# Fitting a nanobody to the SufE-like protein slr1419

The surface this nanobody covers on slr1419, an uncharacterized SufE-like protein from Synechocystis sp., is made of helices and neighbouring loops. It mixes nonpolar side chains with charged groups and exposed backbone. Every structure and binding effect described here is predicted, and none has been measured.

Target sequence: MNRLSIIFPNLVMANATLPPNLAKIVERFQRHTDPKKRYEQLLWYGKKLEPMMEEGKIAANKVQGCVSQVYITADLEDGKVMYQGDSDAQLVKGLVALLIQGLNGLTPTEIVELTPDFIEATGLQVSLTPSRANGFYNIFKMMQTKAIAFQLGQSYGEG

Starting nanobody: EVKLVESGGGLVQPGGSLRLSCAASGFTFSDYIMGWYRQTPGKQRDLVADIDIMGDADYGDSVKGRFTISRDNTKNTVYLQMNSLKPEDTAVYYCARFEVLGGKYLAYWGQGTQVTVSS

Folding the sequences together gives this model.
């Protein structure tokens, strides 16, 4: 009788418009309702991701809570965050590339103020296992953590 | 109507193997993420393995290296090959189809098949 249950609740509250690059990405994914087409779009993003140098693949840059190995680095260039990333799994490379394309060039404040609601808006959950969806949220959280570090540096007089 | 029918459970000695099958009907099988969960009495269902529409799989920590999930989209069937079985693997095993509604995963469950690992 009770053949349905919620197994991965989303606790995020939506309240803001998306930055332009991220909004375009969400719109592109929304154009296709077919899970296979969304999967293929994600793989296409991954093909564009430049490989990270081995020097960047250190413990401080490794994303926790992912079944795949995922590395994220961030630099601040003229007040804007520039991420790089890599993964040992092709689909996860797509997730990393998606986030980099959507978030690069934003200020630390803009990144910190984002909620993960855009993840639901992509509709990618129909193509991702619950395990991979959790990893996606964790990659985004780490990118925000690195942005918070820059925000704190700005508060201490960084120009 | 969505239908998931598990089979292949049974009694097996420790170190043995079983292969579970889940025959699916009533939906476009190739479009859906599938999984295997297990439940012991008085506990919540735990992830055993899940598999995406392209065949990429993830596993619970306690079964990694011993269990393999796979799917055959031409037969609308998902499988769980269970090797090196331990008494701790004793449970009812449920096939799951994942559906996303309102940004949340919902699992549609089969009836389950009993696996008992005992000497």
């Amino acid at each position: 009788m009770n053949r349905l249950s919620i197994i991965f609740p989303n606790l995020v509250m939506a309240n803001a418009t998306l930055p332009p690059n991220l909004a375009k990405i969400v719109e592109r994914f929304q154009r296709h309702t077919d899970p296979k087409k969304r999967y293929e779009q994600l793989l296409w993003y991954g093909k564009k991701l430049e490989p990270m140098m081995e020097e960047g693949k250190i413990a401080a840059n490794k994303v926790q809570g992912c079944v795949s190995q995922v590395y994220i680095t961030a630099d601040l260039e003229d007040g804007k965050v520039m991420y790089q990333g890599d993964s040992d799994a092709q689909l996860v490379k797509g997730l990393v590339a998606l986030l980099i394309q959507g978030l690069n060039g934003l200020t630390p404040t803009e990144i910190v103020e984002l909620t993960p609601d855009f993840i639901e808006a992509t509709g990618l959950q129909v193509s991702l296992t619950p395990s991979r969806a959790n990893g996606f949220y964790n990659i985004f959280k780490m990118m925000q953590t690195k942005a918070i570090a820059f925000q704190l540096g700005q508060s201490y007089g960084e120009g | 109507e969505v239908k998931l029918v598990e089979s292949g459970g049974g009694l097996v000695q420790p170190g043995g193997s079983l292969r579970l099958s889940c025959a699916a009907s009533g939906f476009t099988f190739s479009d859906y993420i599938m999984g295997w969960y297990r439940q012991t009495p008085g506990k919540q269902r735990d992830l055993v393995a899940d598999i995406d529409i392209m065949g990429d799989a993830d596993y619970g920590d306690s079964v990694k290296g011993r269990f393999t999930i796979s799917r055959d989209n031409t037969k609308n069937t998902v499988y769980l090959q269970m090797n090196s079985l331990k008494p701790e693997d004793t449970a009812v095993y449920y096939c799951a189809r994942f559906e996303v509604l309102g940004g949340k995963y919902l699992a549609y469950w089969g009836q389950g098949t009993q696996v008992t690992v005992s000497s």

Residues are numbered sequentially along each chain, without an antibody numbering scheme. Of the nanobody's binding loops, CDR1 starts against target residues 127 to 129, and CDR2 spans target Pro35, Tyr39 and Arg132. CDR3 meets the stretch around target Gln125 and Pro130, as well as the target's N-terminal segment. Each variant is made from the incumbent, the best design so far, and compared with it.

## CDR2 and the helix carrying target Tyr39

Q: Binder Met54 rests against target Tyr39. What follows from mutating methionine 54 to valine?

A: The modelled interface deteriorates, and the starting design stays. The variant has no reliable placement on the target, so its contacts are unknown. Short, branched valine may lack the reach that lets methionine lie along an aromatic ring.

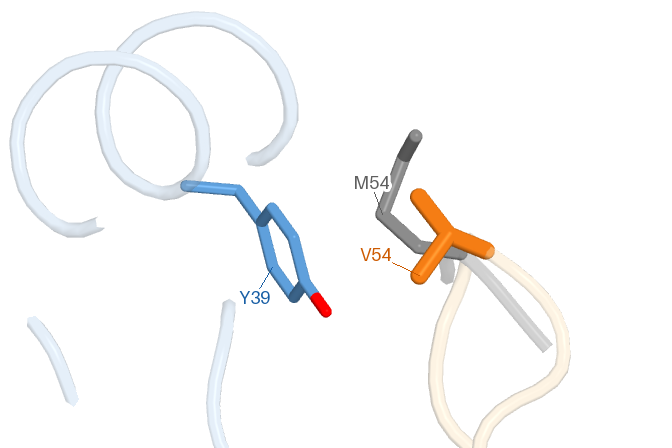
Methionine 54 to valine beside target Tyr39, with the old side chain gray, the new one orange and target residues blue. Here and below, any dashes link polar atoms that lie close in one sampled model; only those that persist from model to model count as bonds in the text.

Q: Next door, binder Ile53 touches target Pro35 and Lys36. How does isoleucine 53 to threonine fare?

A: It is expected to reduce affinity and is dropped. The binding geometry is uncertain, but a hydroxyl plausibly suits the proline ring and lysine's hydrocarbon stem less well than a wholly nonpolar side chain does.

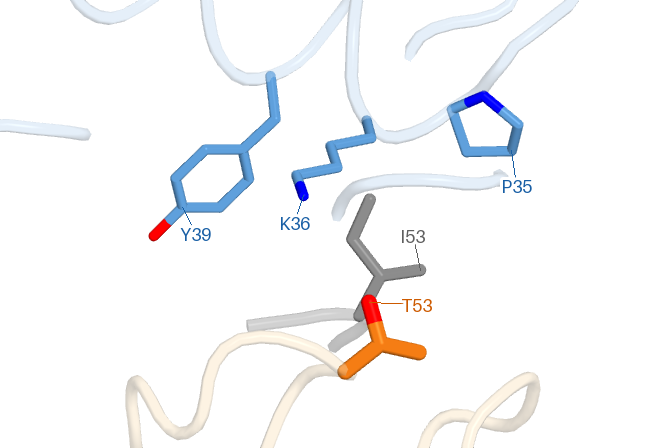
Isoleucine 53 to threonine, with target Pro35, Lys36 and Tyr39.

## Backbone and side-chain contacts of CDR3 and CDR2

Q: Binder Tyr105 lies among target Ile7, Phe8, Pro130 and Ala133 and hydrogen-bonds to the backbone of target Gln125, Leu128 and Thr129. Binder Ala107 touches target Ile7 and pairs backbones with Ser5. What happens with tyrosine 105 to phenylalanine plus alanine 107 to aspartate?

A: The modelled interface deteriorates, and neither mutation is kept. No dependable pose emerges. Losing the tyrosine hydroxyl could be costly, as could placing a charge beside target Ile7, and this variant cannot separate the two.

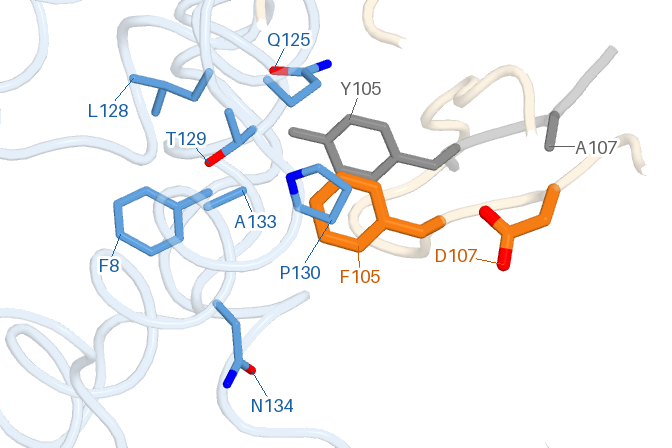
Tyrosine 105 to phenylalanine and alanine 107 to aspartate, with target residues including Phe8, Gln125, Leu128 and Thr129.

Q: Binder Asp52 hydrogen-bonds to target Tyr39, while the backbone of binder Gly103 bonds to target Glu120 and Gln125. What about aspartate 52 to glutamate together with glycine 103 to tyrosine?

A: The pair is expected to reduce affinity, so the incumbent stands. The new contacts cannot be trusted. Glutamate may overshoot the hydrogen bond, or the loop may need glycine's small size and flexibility.

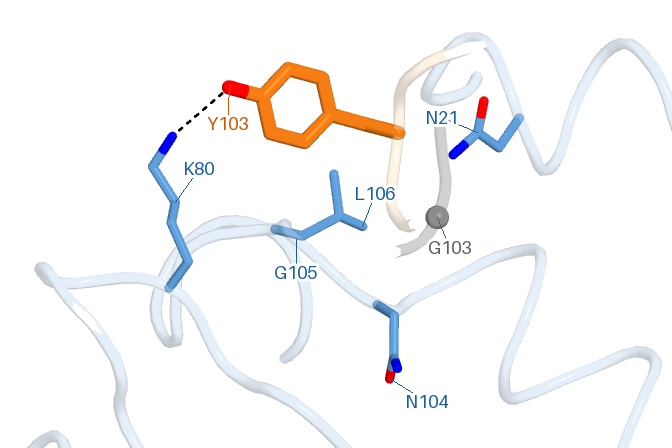
Glycine 103 to tyrosine, with the old binder laid onto the new pose near target Asn21, Lys80 and Asn104.

Q: Binder Asp56 also hydrogen-bonds to target Tyr39. What does aspartate 56 to isoleucine do?

A: The modelled interface probably deteriorates, and aspartate stays. The pose is unresolved, but isoleucine's side chain cannot form a hydrogen bond, which could account for a loss.

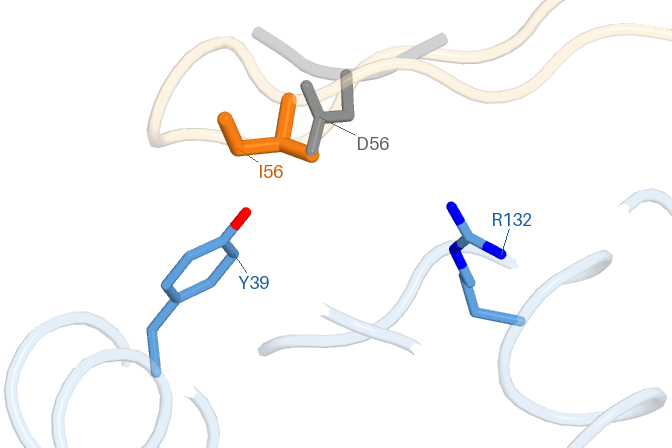
Aspartate 56 to isoleucine, with target Tyr39 and Arg132.

Q: Binder Leu106 leans on target Ile6. What is the effect of leucine 106 to serine?

A: Predicted affinity is about unchanged, and the incumbent remains. The variant cannot be placed with confidence, though the outcome suggests that leucine's contact contributes little.

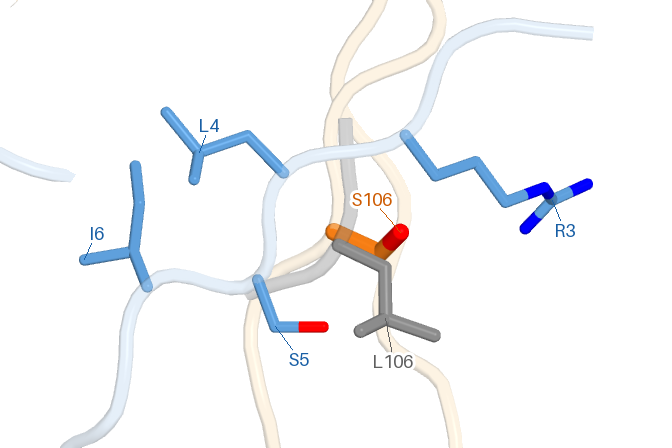
Leucine 106 to serine, with target Arg3, Leu4, Ser5 and Ile6.

Q: Binder Val100 touches target Gln125 and Val126, near the target backbone that binder Tyr105 holds. How does valine 100 to threonine with tyrosine 105 to methionine turn out?

A: Together they are expected to reduce affinity, and both are discarded. There is no clear pose to inspect. Methionine lacks tyrosine's ring and hydroxyl, while threonine makes a nonpolar contact more polar, so either could be responsible.

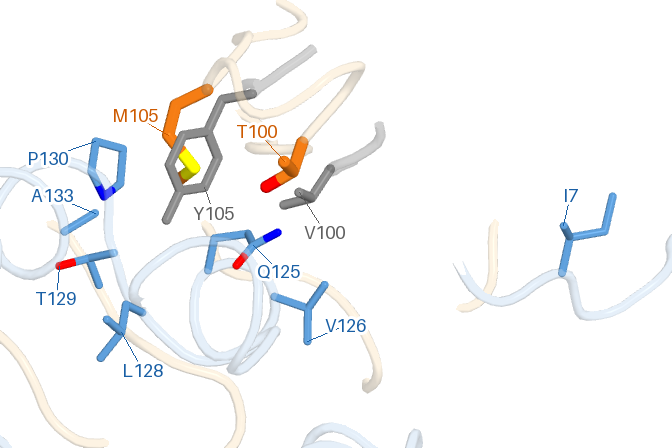
Tyrosine 105 to methionine and valine 100 to threonine, with target residues including Gln125, Val126, Thr129 and Pro130.

## Around target Pro130

Q: The ring of binder Phe98 sits against target Ile7 and Pro130. What comes of phenylalanine 98 to tyrosine?

A: The modelled interface improves greatly, and this variant becomes the incumbent. Tyr98 touches the same residues. Elsewhere, binder Asp58 gains a hydrogen bond to target Thr129, binder Leu106 reaches target Ser5, and binder Asp50 loses its bond to target Ser131. The added hydroxyl may subtly reseat the loops, but the contacts do not explain so large a gain.

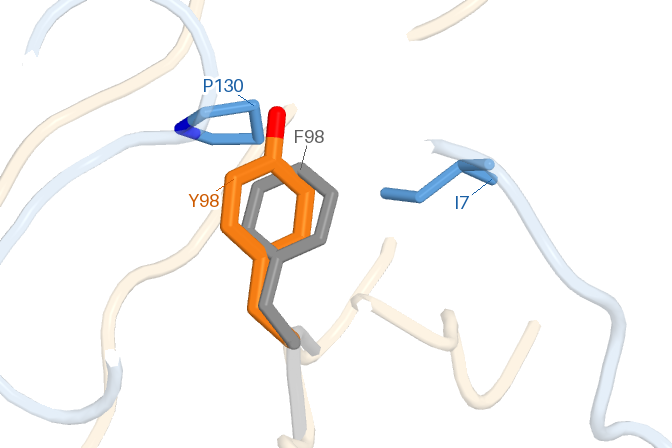
Phenylalanine 98 to tyrosine, with target Ile7 and Pro130.

Q: Binder Tyr105 still lies against target Pro130 and Ala133 and bonds to the nearby target backbone. What does tyrosine 105 to isoleucine do on its own?

A: It is expected to reduce affinity sharply, so tyrosine stays. No trustworthy pose remains. Every replacement tried here removes the hydroxyl, suggesting that the site favors a ring that fills the space while delivering a polar group to the backbone.

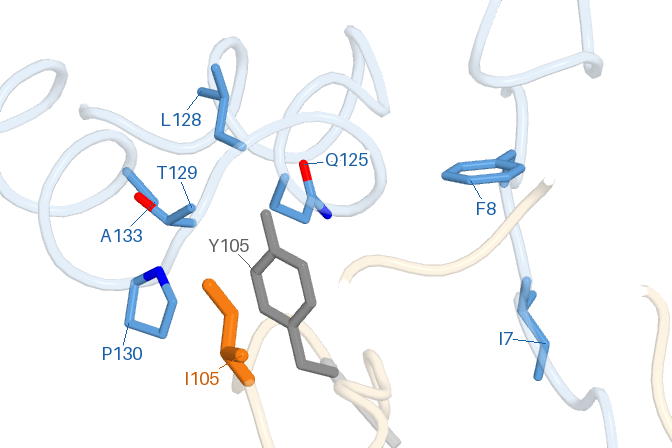
Tyrosine 105 to isoleucine, with target residues including Gln125, Leu128, Thr129, Pro130 and Ala133.

## The target's N-terminal segment and the CDR2 flank

Q: In the incumbent, binder Ile53 touches target Pro35, Lys36 and Tyr39, and binder Leu106 touches target Ser5 and Ile6. What results from isoleucine 53 to tyrosine plus leucine 106 to tryptophan?

A: The modelled interface deteriorates severely, and the pair is dropped. Tyr53 keeps those neighbours and adds hydrogen bonds to the backbone of target Pro35 and Lys36, while Trp106 moves to target Arg3. The pose shifts, parting binder Ile33 from target Ser127 and breaking the bond from binder Asp58 to target Thr129. Either bulky ring may be gaining local contacts at the expense of the overall fit.

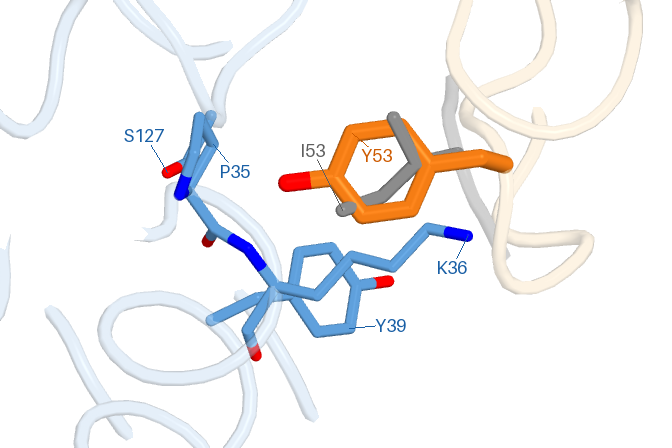
Isoleucine 53 to tyrosine, with target Pro35, Lys36, Tyr39 and Ser127.

Q: With binder Leu106 still beside target Ser5 and Ile6, what about leucine 106 to tyrosine alone?

A: This is expected to enhance affinity slightly, and it joins Tyr98 in the incumbent. Tyr106 keeps both contacts and extends to target Leu4, although binder Trp109 loses its backbone pairing with target Arg3. The broader side chain may cover the segment a little better, a modest effect consistent with serine's neutral result.

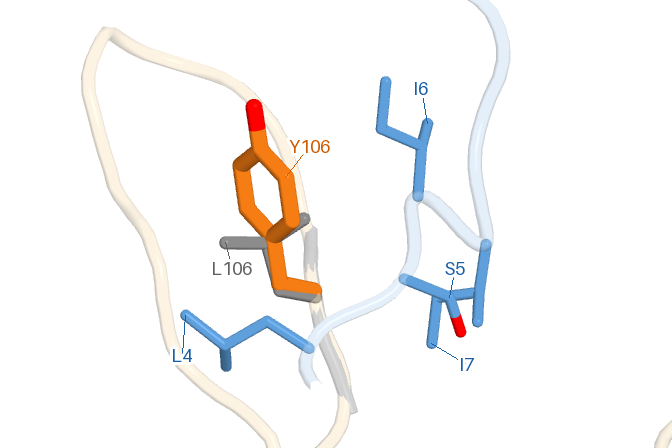
Leucine 106 to tyrosine, with target Leu4, Ser5, Ile6 and Ile7.

Q: Binder Asp58 hydrogen-bonds to target Thr129 and Ser131 and forms a salt bridge with Arg132. Binder Tyr108 touches target Asn2 and Leu4. How does aspartate 58 to tyrosine with tyrosine 108 to glutamine fare?

A: The modelled interface improves slightly, and both mutations are carried forward. Tyr58 lies against target Val67 and Ser131, while Gln108 has no lasting partner. In a shifted pose, binder Ser30 hydrogen-bonds to target Lys36, binder Asp31 meets target Pro35, and binder Asp56 trades its bond to target Tyr39 for a salt bridge with Arg132. Binder Tyr98 loses contact with target Ile7, and binder Tyr105 loses its backbone pairing there. The handover of the salt bridge may offset the removal of Asp58, but neither mutation can be credited from this variant alone.

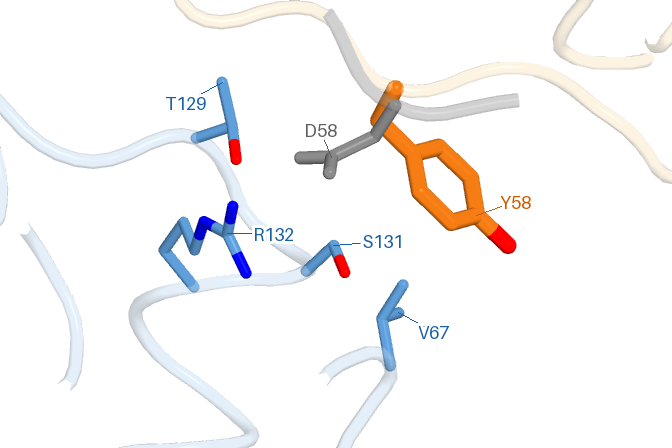
Aspartate 58 to tyrosine, with target Val67, Thr129, Ser131 and Arg132.

## The helical faces at target Pro35 and Gln125

Q: Binder Ile53 still contacts target Pro35, Lys36 and Tyr39. What does isoleucine 53 to valine change?

A: Expected affinity stays about level, and isoleucine is retained. Val53 keeps target Pro35 and Lys36 but not Tyr39, and binder Met54 picks up target Lys36. Valine resembles threonine in shape, so threonine's earlier cost may reflect polarity, although that comparison spans different incumbents.

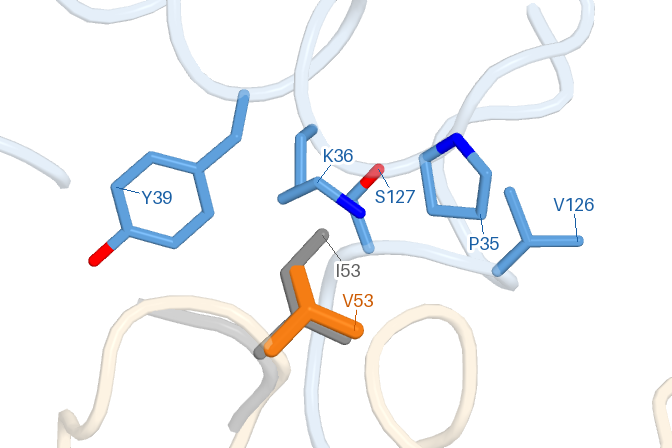
Isoleucine 53 to valine, with target Pro35, Lys36, Tyr39, Val126 and Ser127.

Q: Binder Met54 lies on target Tyr39, and the backbone of binder Gly103 bonds to target Gln125. What follows from methionine 54 to tryptophan with glycine 103 to lysine?

A: The combination is expected to reduce affinity greatly and is set aside. Its placement is uncertain. Tryptophan could crowd the helix, or lysine could distort the CDR3 loop. Both variants that replace Gly103 lose ground, but each carries a second mutation.

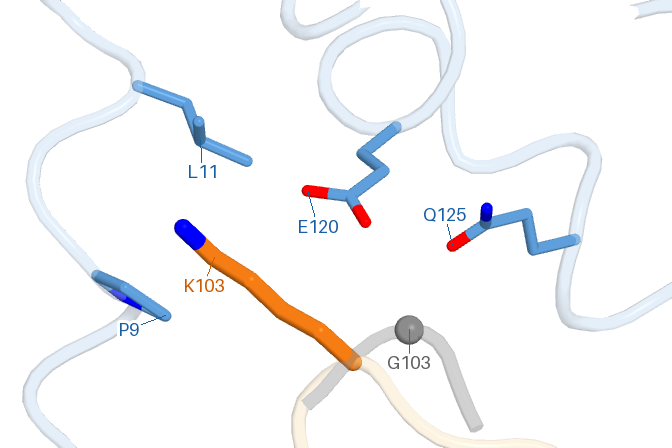
Glycine 103 to lysine, with target Pro9, Leu11, Glu120 and Gln125.

## Around target Arg132 and Val67

Q: Binder Asp56 now forms the salt bridge with target Arg132. How does aspartate 56 to isoleucine behave in this setting?

A: The modelled interface deteriorates, and aspartate stays. Ile56 only grazes target Tyr39 and Arg132. Binder Tyr37 and Tyr98 gain contact with target Ile7, and binder Lys104 with target Ile6, but these apparently fail to make up for the lost charge pairing.

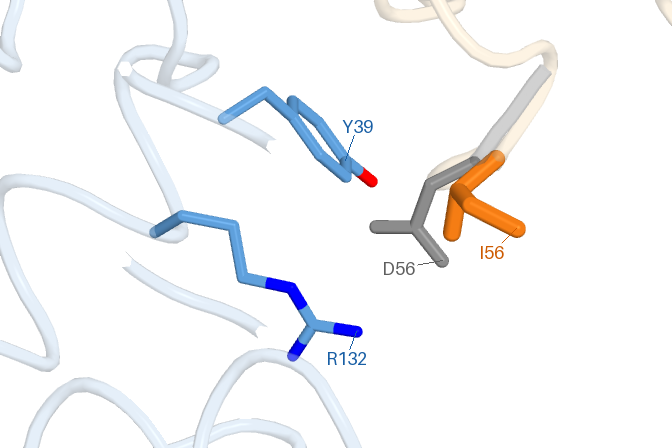
Aspartate 56 to isoleucine, with the old binder laid onto the new pose beside target Tyr39 and Arg132.

Q: Binder Tyr58 covers target Val67 and Ser131. What happens on reverting tyrosine 58 to aspartate while keeping binder Gln108?

A: The reversion is expected to reduce affinity and is not adopted. Asp58 recovers its bonds to target Thr129, Ser131 and Arg132, and binder Asp56 returns from target Arg132 to Tyr39. Binder Asp31 loses target Pro35, and binder Gly103 loses its bond to target Gln125. This variant isolates position 58 and supports a contribution from tyrosine, perhaps through the way it seats the other loops.

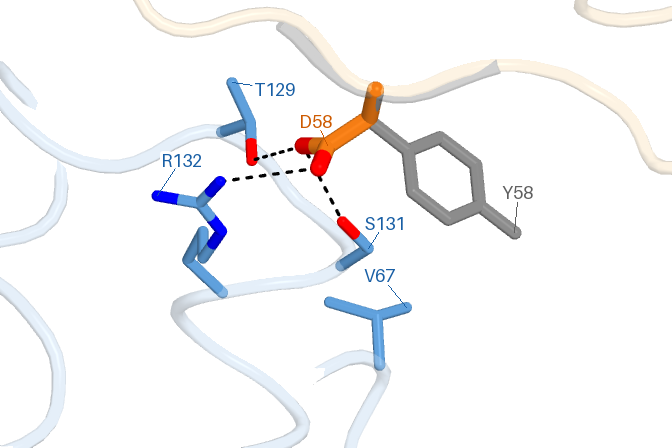
Tyrosine 58 to aspartate, with the old binder laid onto the new pose beside target Val67, Thr129, Ser131 and Arg132.

Q: Starting from those same contacts with target Val67 and Ser131, what does tyrosine 58 to valine do?

A: The modelled interface deteriorates slightly, leaving the incumbent in place. Val58 touches both residues and target Arg132, but binder Ser30, Asp31 and Ile53 lose their respective contacts with target Lys36, Pro35 and Tyr39. Valine costs less than aspartate, suggesting that uncharged packing suits this spot and that a larger ring does it best.

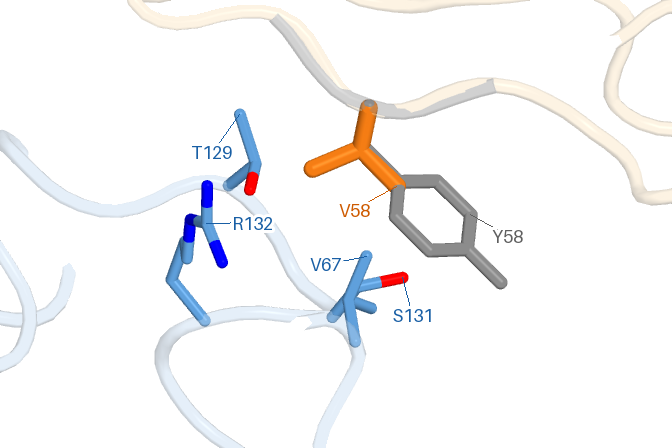
Tyrosine 58 to valine, with target Val67, Thr129, Ser131 and Arg132.

## The whole interface

The best design overall carries aspartate 58 to tyrosine, phenylalanine 98 to tyrosine, leucine 106 to tyrosine and tyrosine 108 to glutamine. Its interface is confidently modelled, and its predicted binding is far better than that of the start.

Final nanobody: EVKLVESGGGLVQPGGSLRLSCAASGFTFSDYIMGWYRQTPGKQRDLVADIDIMGDAYYGDSVKGRFTISRDNTKNTVYLQMNSLKPEDTAVYYCARYEVLGGKYYAQWGQGTQVTVSS

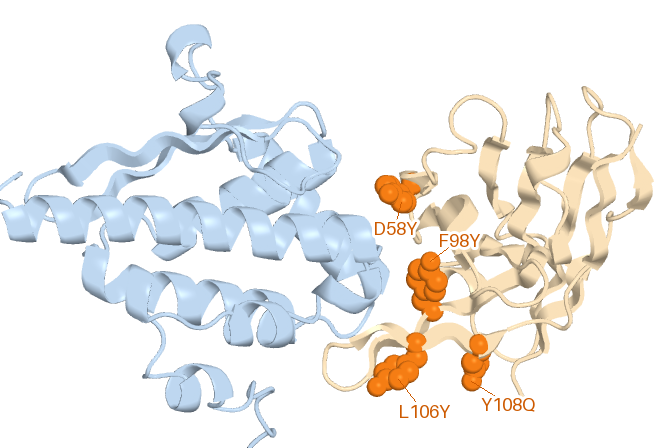
The final complex, with the target pale blue, the binder pale orange and side chains that differ from the start as orange spheres.

The predictions favor a binder centred on target residues 125 to 133. In CDR3, they favor tyrosine at 98 against target Pro130 and tyrosine at 105 bonded to the target backbone. Keeping binder Val100, Gly103 and Asp52 is prudent, though none is mutated alone. Tyrosine at 106 brings a small predicted gain, but the target's N-terminal segment is not among the final design's steady contacts.

In CDR2, the predictions favor isoleucine or valine at 53 against target Pro35 and Lys36, methionine at 54 on target Tyr39, aspartate at 56 facing target Arg132, and tyrosine at 58 over target Val67 and Ser131. They argue against making binder position 53 polar, shortening 54, removing the charge at 56, restoring it at 58, and especially giving up the tyrosine at 105.